Designing a Minibinder for Aspartate Carbamoyltransferase

The target is aspartate carbamoyltransferase from the FCB group, possibly a single domain of it.

Target sequence: MPDEHDHRAHHDADTSRTHRQAEVAARGAEVMPFDLDRTIHVFEETEDGGVQRVLVRDEEDREQVVLIRQHLREQAARFARGDFSAPAQIHGEAMPGLRELASGAARLEVRYEDIPGGALIRYVSSDTALVRALHRWFAAQRRDHGRHARGH

Starting binder sequence: QSANGEKFNRKRLKKRFPGFTDKDFNRFYDFADGFWSAFYSGDGLEDALRFLRENRKEFESPDFAEILILMLKALLKPDDYAALKRLVKELQ

The predicted pose of the binder on its target:
Amino acid sequence: MPDEHDHRAHHDADTSRTHRQAEVAARGAEVMPFDLDRTIHVFEETEDGGVQRVLVRDEEDREQVVLIRQHLREQAARFARGDFSAPAQIHGEAMPGLRELASGAARLEVRYEDIPGGALIRYVSSDTALVRALHRWFAAQRRDHGRHARGH
Amino acid sequence: QSANGEKFNRKRLKKRFPGFTDKDFNRFYDFADGFWSAFYSGDGLEDALRFLRENRKEFESPDFAEILILMLKALLKPDDYAALKRLVKELQ
């Protein structure tokens, strides 16, 4: 009797997570104009919302900063009107929290800001259910992006 | 690697535009940052067109203009791209 259930389970989980992250990166490359290996996504929850940053890994990477800012300006405008189709294309329609954010967009403040090395989108809501949906969405984003994302 | 990140790689662009120095690229990306700020402003395309006219001296460099046209083609919808490309060509 092979004793492979723990090894197989760890292998299968790692392989599934790696496969999922590779799929997300491939779909991300079709949507995001910046290079995922030269940048980092940061998803940080706050009490009343959250902050999504995209930053270059090399502070001198000026061309990637320009591409980050172009993309996040567009995405912030889309999110503000309830259009979450780019994340849906990258992560799938069933991504945690995404449907709630799209349907609740009128109760979600979405603001773009330039920052050194890239840009951020700040999300704020007084609707605690919507904030919880945003937090689920952020957690799912960190899982899906793997080495391209972090919490802080 | 992202296909767009590869296209706008400074090393690859230097190969295509060998006379465009690091100083030229820095100037271009400062310009591009201002351009995108204008494009995503309240009047959108109109603010972007105005930005091009206000910065027309940059298009005395054919390489600068061509790199901009490559970026516009990669990132914009066809109608916006066509309008902005037309103006860049007129300002050269």

All structures here are computed rather than measured, so every effect on binding is a prediction.

1. The first candidate makes W36F and L87A in the starting binder. W36, on the second helix, lies against target Q70, while L87, on the last helix, has no stable contact. Predicted binding is much stronger, and this candidate becomes the parent. F36 touches target V66 as well as Q70, suggesting that the smaller ring fits this patch better, although the two substitutions are not tested separately. Elsewhere, binder S2 gains hydrogen bonds to the backbone of target M32 and P33, and binder R10 loses its salt bridge to target E63.

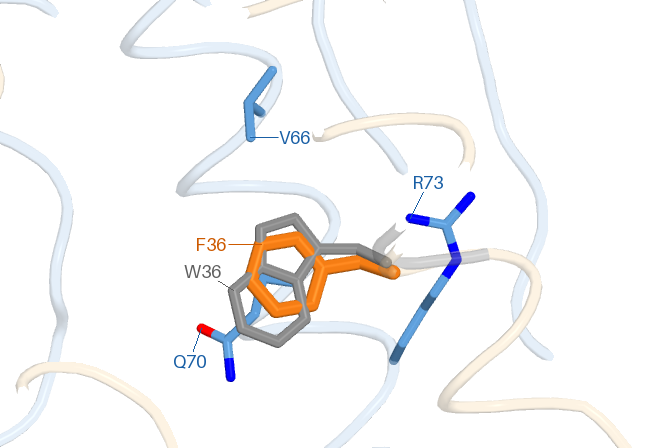
W36F beside target V66, Q70 and R73, with the old side chain in gray, the new one in orange and target residues in blue. The close-ups each come from a single predicted structure, whose polar contacts are dashed; some don't hold up in repeat predictions, and the text doesn't count them.

2. Y40L replaces a second-helix tyrosine that hydrogen-bonds to target Q70 and E74 and rests against both of them and R73. By the model, the candidate is far less likely to bind, and the parent stays. No reliable bound arrangement emerges. Leucine has neither the flat ring nor the hydroxyl, so it probably cannot supply the same packing and polar contacts.

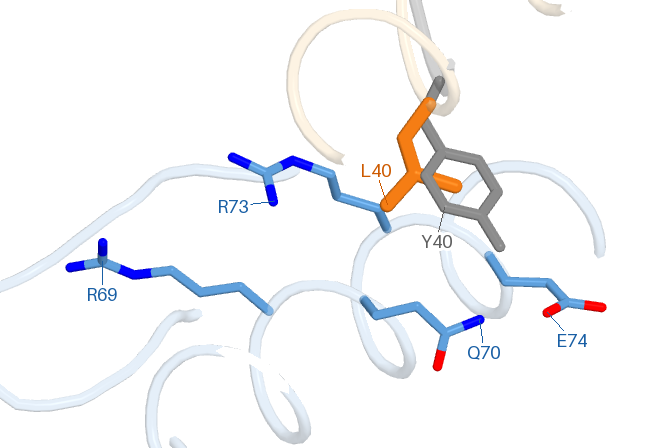
Y40L, laid onto the parent's pose, with target R69, Q70, R73 and E74.

3. Next come Y29R, D33W, F36M and M71W. Binder Y29 lies across target R62, E63 and V66, and binder D33 forms salt bridges with target R69 and R73, near the like-charged D114. F36 covers target V66 and Q70, while M71 has no lasting contact. The candidate is far inferior by the score and is dropped. The model cannot place it with confidence. Adding a positive charge and removing a negative one opposite several arginines may hurt, but no single substitution can be blamed.

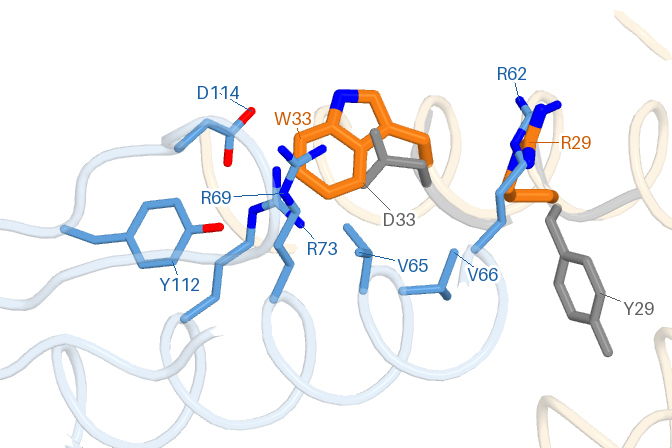
D33W and Y29R, laid onto the parent's pose, with target R62, V65, V66, R69, R73, Y112 and D114.

4. S37W and K77R alter a second-helix serine that only grazes target R73 and a loop lysine with no regular partner. Predicted binding is much weaker, so the parent is kept. The complex is too uncertain for contacts to be read. Since K77R preserves charge, crowding by the tryptophan is the likelier explanation, though it is not isolated.

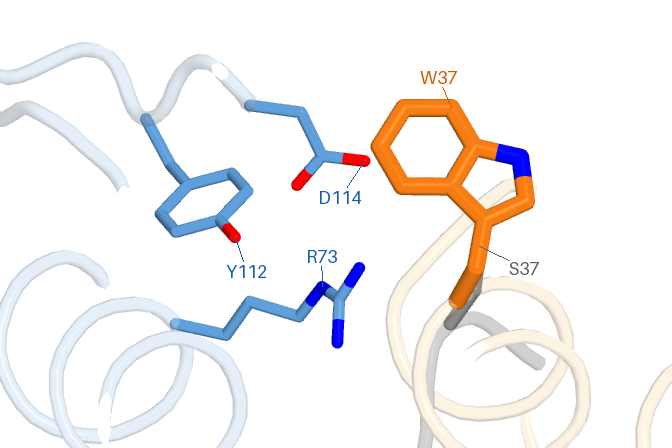
S37W with target R73, Y112 and D114.

5. This candidate combines N9K, Y29R, F36N and L76F. In the binder's loops, N9 brushes target R38 and E63, and L76 brushes target Q70. The rings of Y29 and F36 both contact target V66 and its neighbors. The model rates binding far less likely, and the set is discarded. No dependable pose is found, plausibly because both rings over the hydrophobic valine give way to polar side chains.

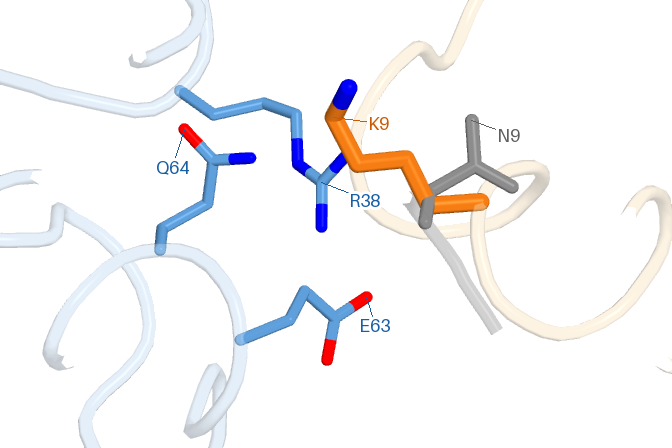
N9K, laid onto the parent's pose, with target R38, E63 and Q64.

6. The substitutions are D33E, S37K, L75V and L76Q. Binder D33 pairs with target R69 and R73, and L75, on the fourth helix, nestles against target P33, L67 and Q70. S37 and L76 lightly touch target R73 and Q70, respectively. By the score, the result is far inferior to the parent, which stands. Its placement on the target is unresolved. Lysine could repel target R73 and valine could fall short of the leucine's hydrophobic contacts, while D33E at least keeps its charge.

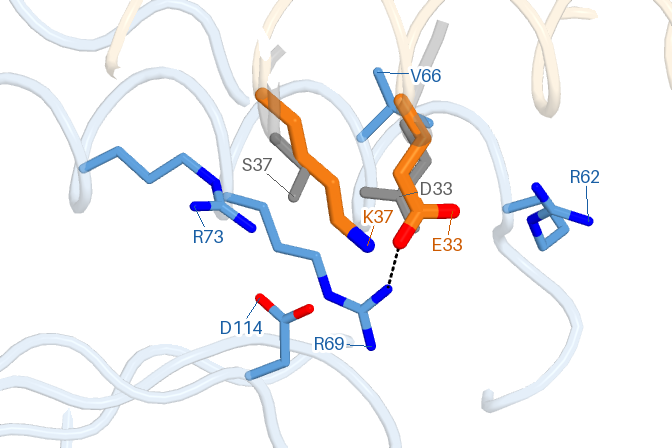
D33E and S37K with target R62, V66, R69, R73 and D114.

7. D79E lengthens an acidic side chain on the binder's last helix that has no persistent target contact. Predicted binding is essentially unchanged, and the parent remains. E79 finds no partner either, as expected of a conservative change away from the interface.

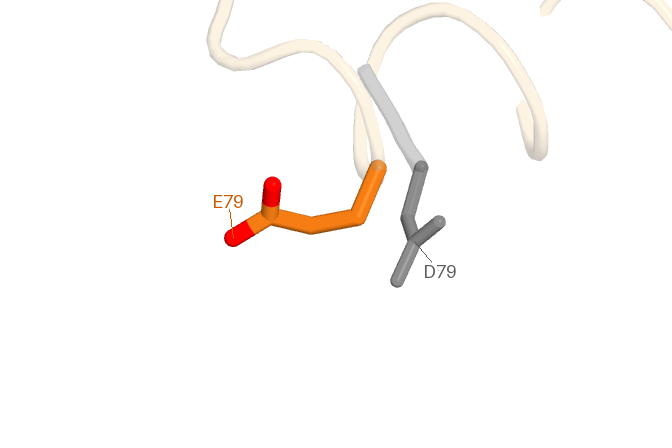
D79E, with no target residue close enough to be drawn.

8. F25W enlarges a second-helix ring that makes no stable contact with the target. The candidate is superior by the score and becomes the parent. W25 also stays off the target, but binder K7 gains hydrogen bonds to the backbone of target A29 and M32, while binder S2 loses its contacts with target M32, P33 and F34. The effect seems indirect, perhaps through internal packing that repositions the binder's N-terminal loop.

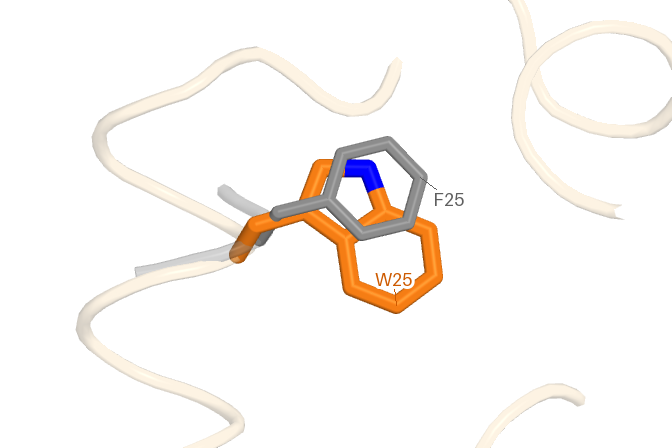
F25W, with no target residue near enough to show.

9. N4S, R10S, E46A and E58A are made together. Only R10, on the binder's first helix, has a consistent contact, a backbone hydrogen bond to target E63. N4 sits in the N-terminal loop, and the two glutamates are on the third helix. The model finds this candidate more likely to bind, and all four substitutions are carried forward. S10 keeps the backbone bond and adds a second hydrogen bond to E63, while the other three remain out of contact. A short hydroxyl side chain may suit this carboxylate better than a flexible arginine, but the gain belongs to the whole set.

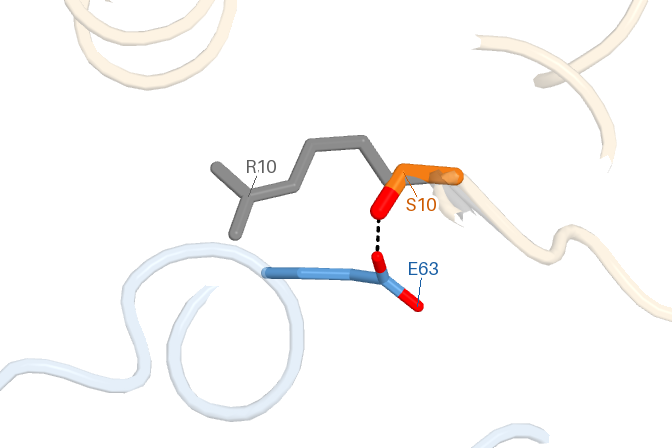
R10S with target E63.

10. A32Y and Y40M both alter the second helix. Binder A32 just reaches target V66, and Y40 hydrogen-bonds to target Q70 while lying against Q70, R73 and E74. Predicted binding is far weaker, and neither substitution is kept. The model settles on no trustworthy complex. Methionine, like leucine earlier, lacks the ring and hydroxyl, and a tyrosine at position 32 may also be too bulky.

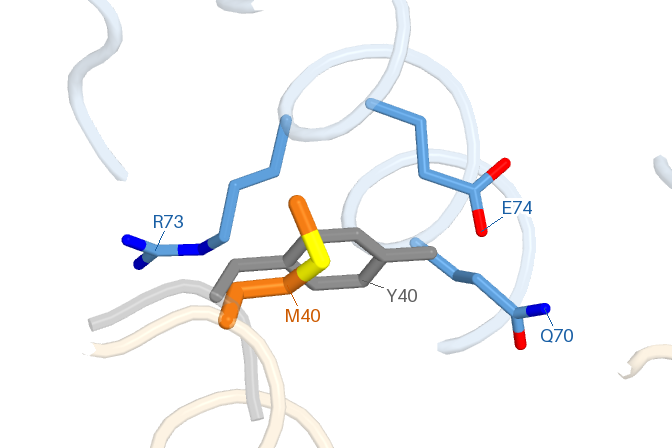
Y40M with target Q70, R73 and E74.

11. D30E and F36V change the binder aspartate that forms a salt bridge with target R62 and the ring that covers target V66 and Q70. This candidate is inferior by the score, so the parent stays. E30 preserves the salt bridge, but V36 touches only Q70, and binder Y29 also loses V66. Binder A32 now meets V66, and K7 gains a hydrogen bond to the backbone of target F34. These gains apparently do not offset the lost aromatic cover on V66, although D30E may contribute to the decline.

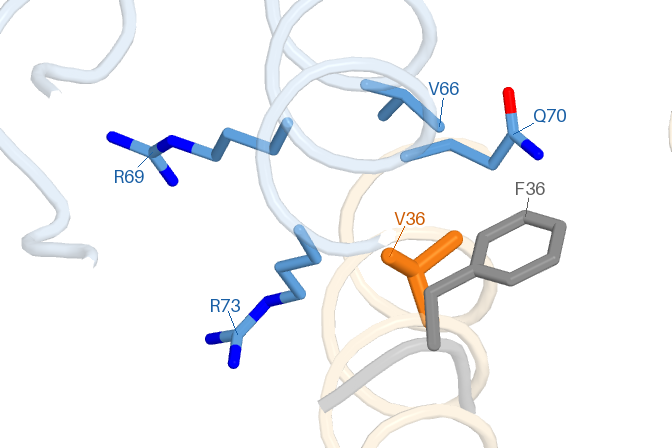
F36V with target V66, R69, Q70 and R73.

12. L49K and K89R fall on the binder's third and last helices, where neither original residue engages the target. The candidate is about as likely to bind as the parent, by the model, and is not adopted. Both new side chains stay out of contact, which probably explains why the added charge matters little.

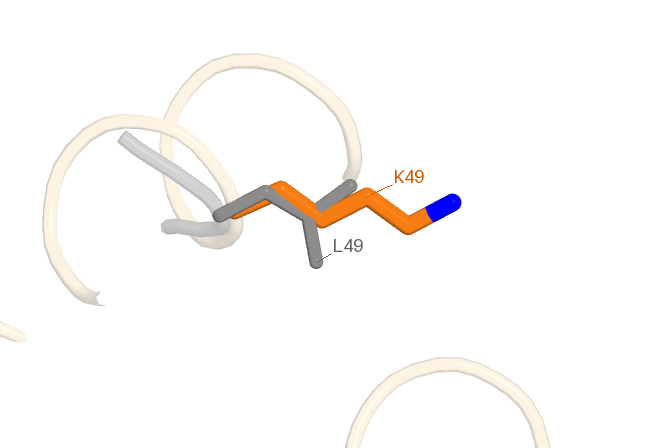
L49K, with no target residue within drawing range.

13. L70I, on the binder's fourth helix, is paired with D79E, and neither position has a regular target partner. The score is roughly level, leaving the parent in place. The new residues make no stable contacts either. Binder K77 gains a salt bridge to target E74 while binder M71 loses contact with target V66, changes that may offset each other or simply be minor.

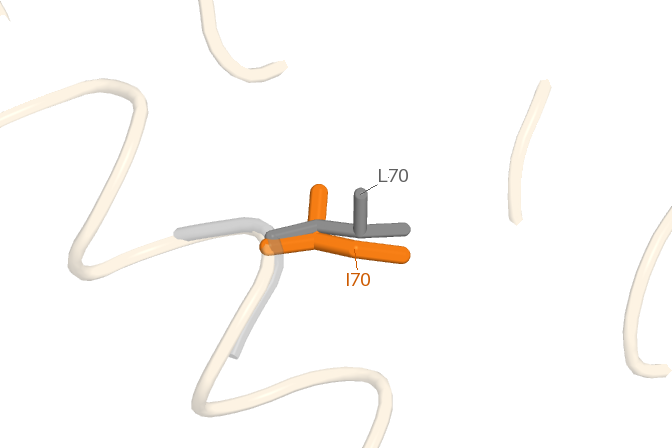
L70I, with no target residue nearby to draw.

14. N26W, D30F, F36E and S37Y all lie along the second helix. Binder N26 skims target R62, D30 forms a salt bridge with it, F36 rests on target V66 and Q70, and S37 skims target R73. Predicted binding is much weaker, and the parent is retained. No credible pose remains. The set removes a salt bridge, puts a charge against a hydrophobic residue and adds three large rings, any of which could disrupt the fit.

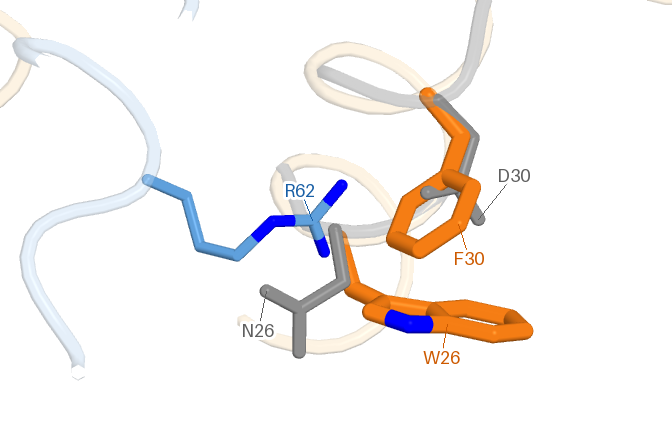
D30F and N26W, laid onto the parent's pose, with target R62.

15. S61N exchanges one small polar residue for another in a binder loop with no lasting target contact at that position. Predicted binding stays about the same, as does the choice of parent. N61 gains no partner, so the target appears indifferent to this exchange.

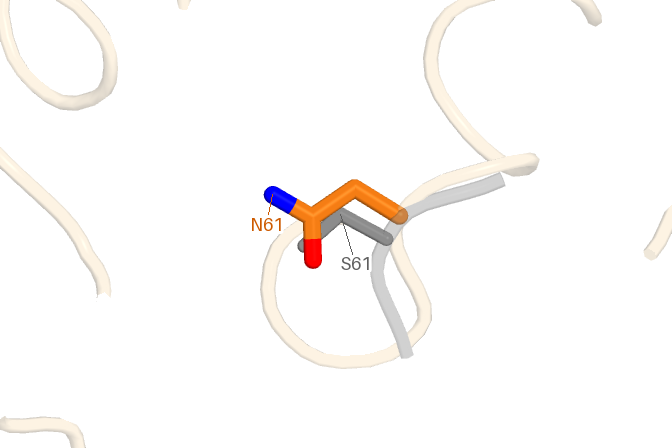
S61N, with no target residue close enough to appear.

16. This candidate carries K7G, D30A, S37D and Y40F. Binder K7 hydrogen-bonds to the backbone of target A29 and M32 and leans on P33. D30 pairs with target R62, S37 grazes target R73, and Y40 lies along target Q70, R73 and E74, hydrogen-bonding to Q70. By the model, binding is far less likely, and the candidate is set aside. Its pose is uncertain. Several polar anchors are removed at once, so the result does not show whether a ring without the hydroxyl would suffice at position 40.

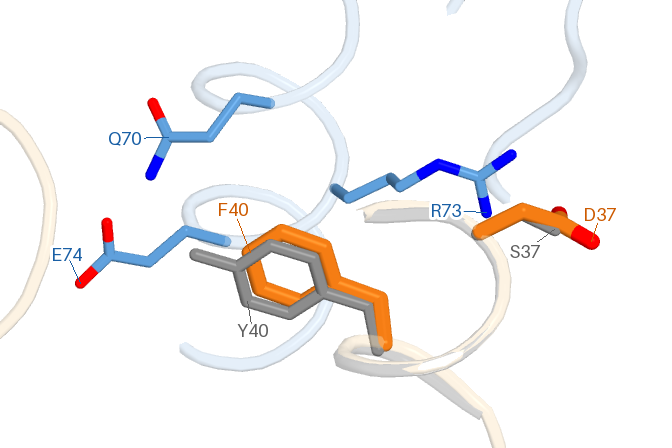
Y40F and S37D, laid onto the parent's pose, with target Q70, R73 and E74.

17. K7R and D33E both preserve charge. Binder K7 contacts target A29, M32 and P33, and binder D33 forms a salt bridge with target R69, near D114. The candidate is comparable by the score, so the parent stays. R7 extends its backbone hydrogen bonds to target P33 and F34. E33 pairs with target R62 and R69 and touches V66, and binder Y40 regains its hydrogen bond to target E74. The contacts do not explain the lack of gain, but they suggest that D33E was not the main problem in candidate 6.

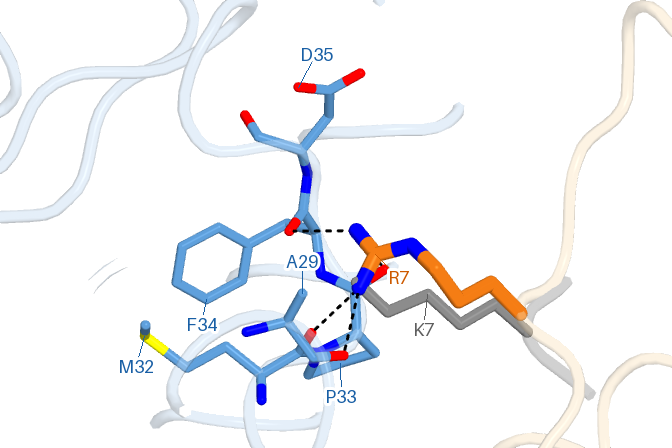
K7R with target A29, M32, P33, F34 and D35.

The best design overall is candidate 9, which carries N4S, R10S, F25W, W36F, E46A, E58A and L87A. Its modeled interface is confident, and its predicted binding is much stronger than that of the starting binder.

Final binder sequence: QSASGEKFNSKRLKKRFPGFTDKDWNRFYDFADGFFSAFYSGDGLADALRFLRENRKAFESPDFAEILILMLKALLKPDDYAALKRAVKELQ

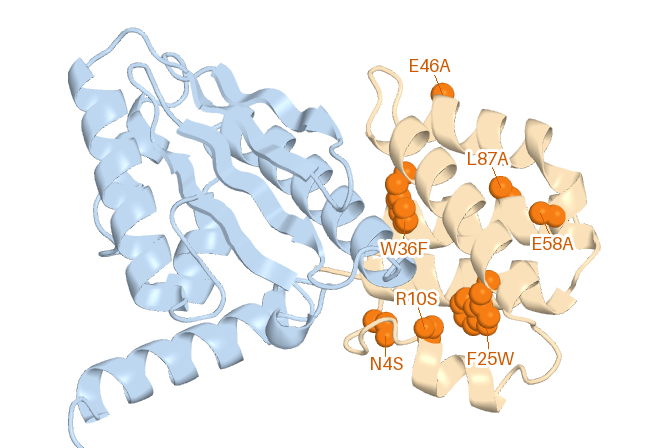
The final complex, with the target in pale blue, the binder in pale orange and side chains that differ from the start as orange spheres.

The predictions favor a binder whose second helix lays aromatic rings along the target helix running from R62 to E74. Binder Y29 and F36 cover target V66, with phenylalanine apparently a better size at position 36 than tryptophan or valine. Position 40 favors tyrosine, which packs against target Q70, R73 and E74 and hydrogen-bonds to Q70. Acidic residues at binder positions 30 and 33 complement target R62 and R69, and hydrophobic M71 and L75 add packing on target V66, P33 and L67.

Near the binder's N-terminus, the model favors lysine or arginine at position 7 to reach the target backbone around A29 and M32, with F8 and a hydrogen-bonding serine at position 10 meeting target E63. Tryptophan at binder position 25 appears to help indirectly.

The predictions argue against removing the interface rings or acids, and against bulky or charged replacements for binder S37, though most of that evidence comes from combined substitutions. Conservative changes away from the target do little in most cases, and extra contacts alone do not guarantee stronger predicted binding.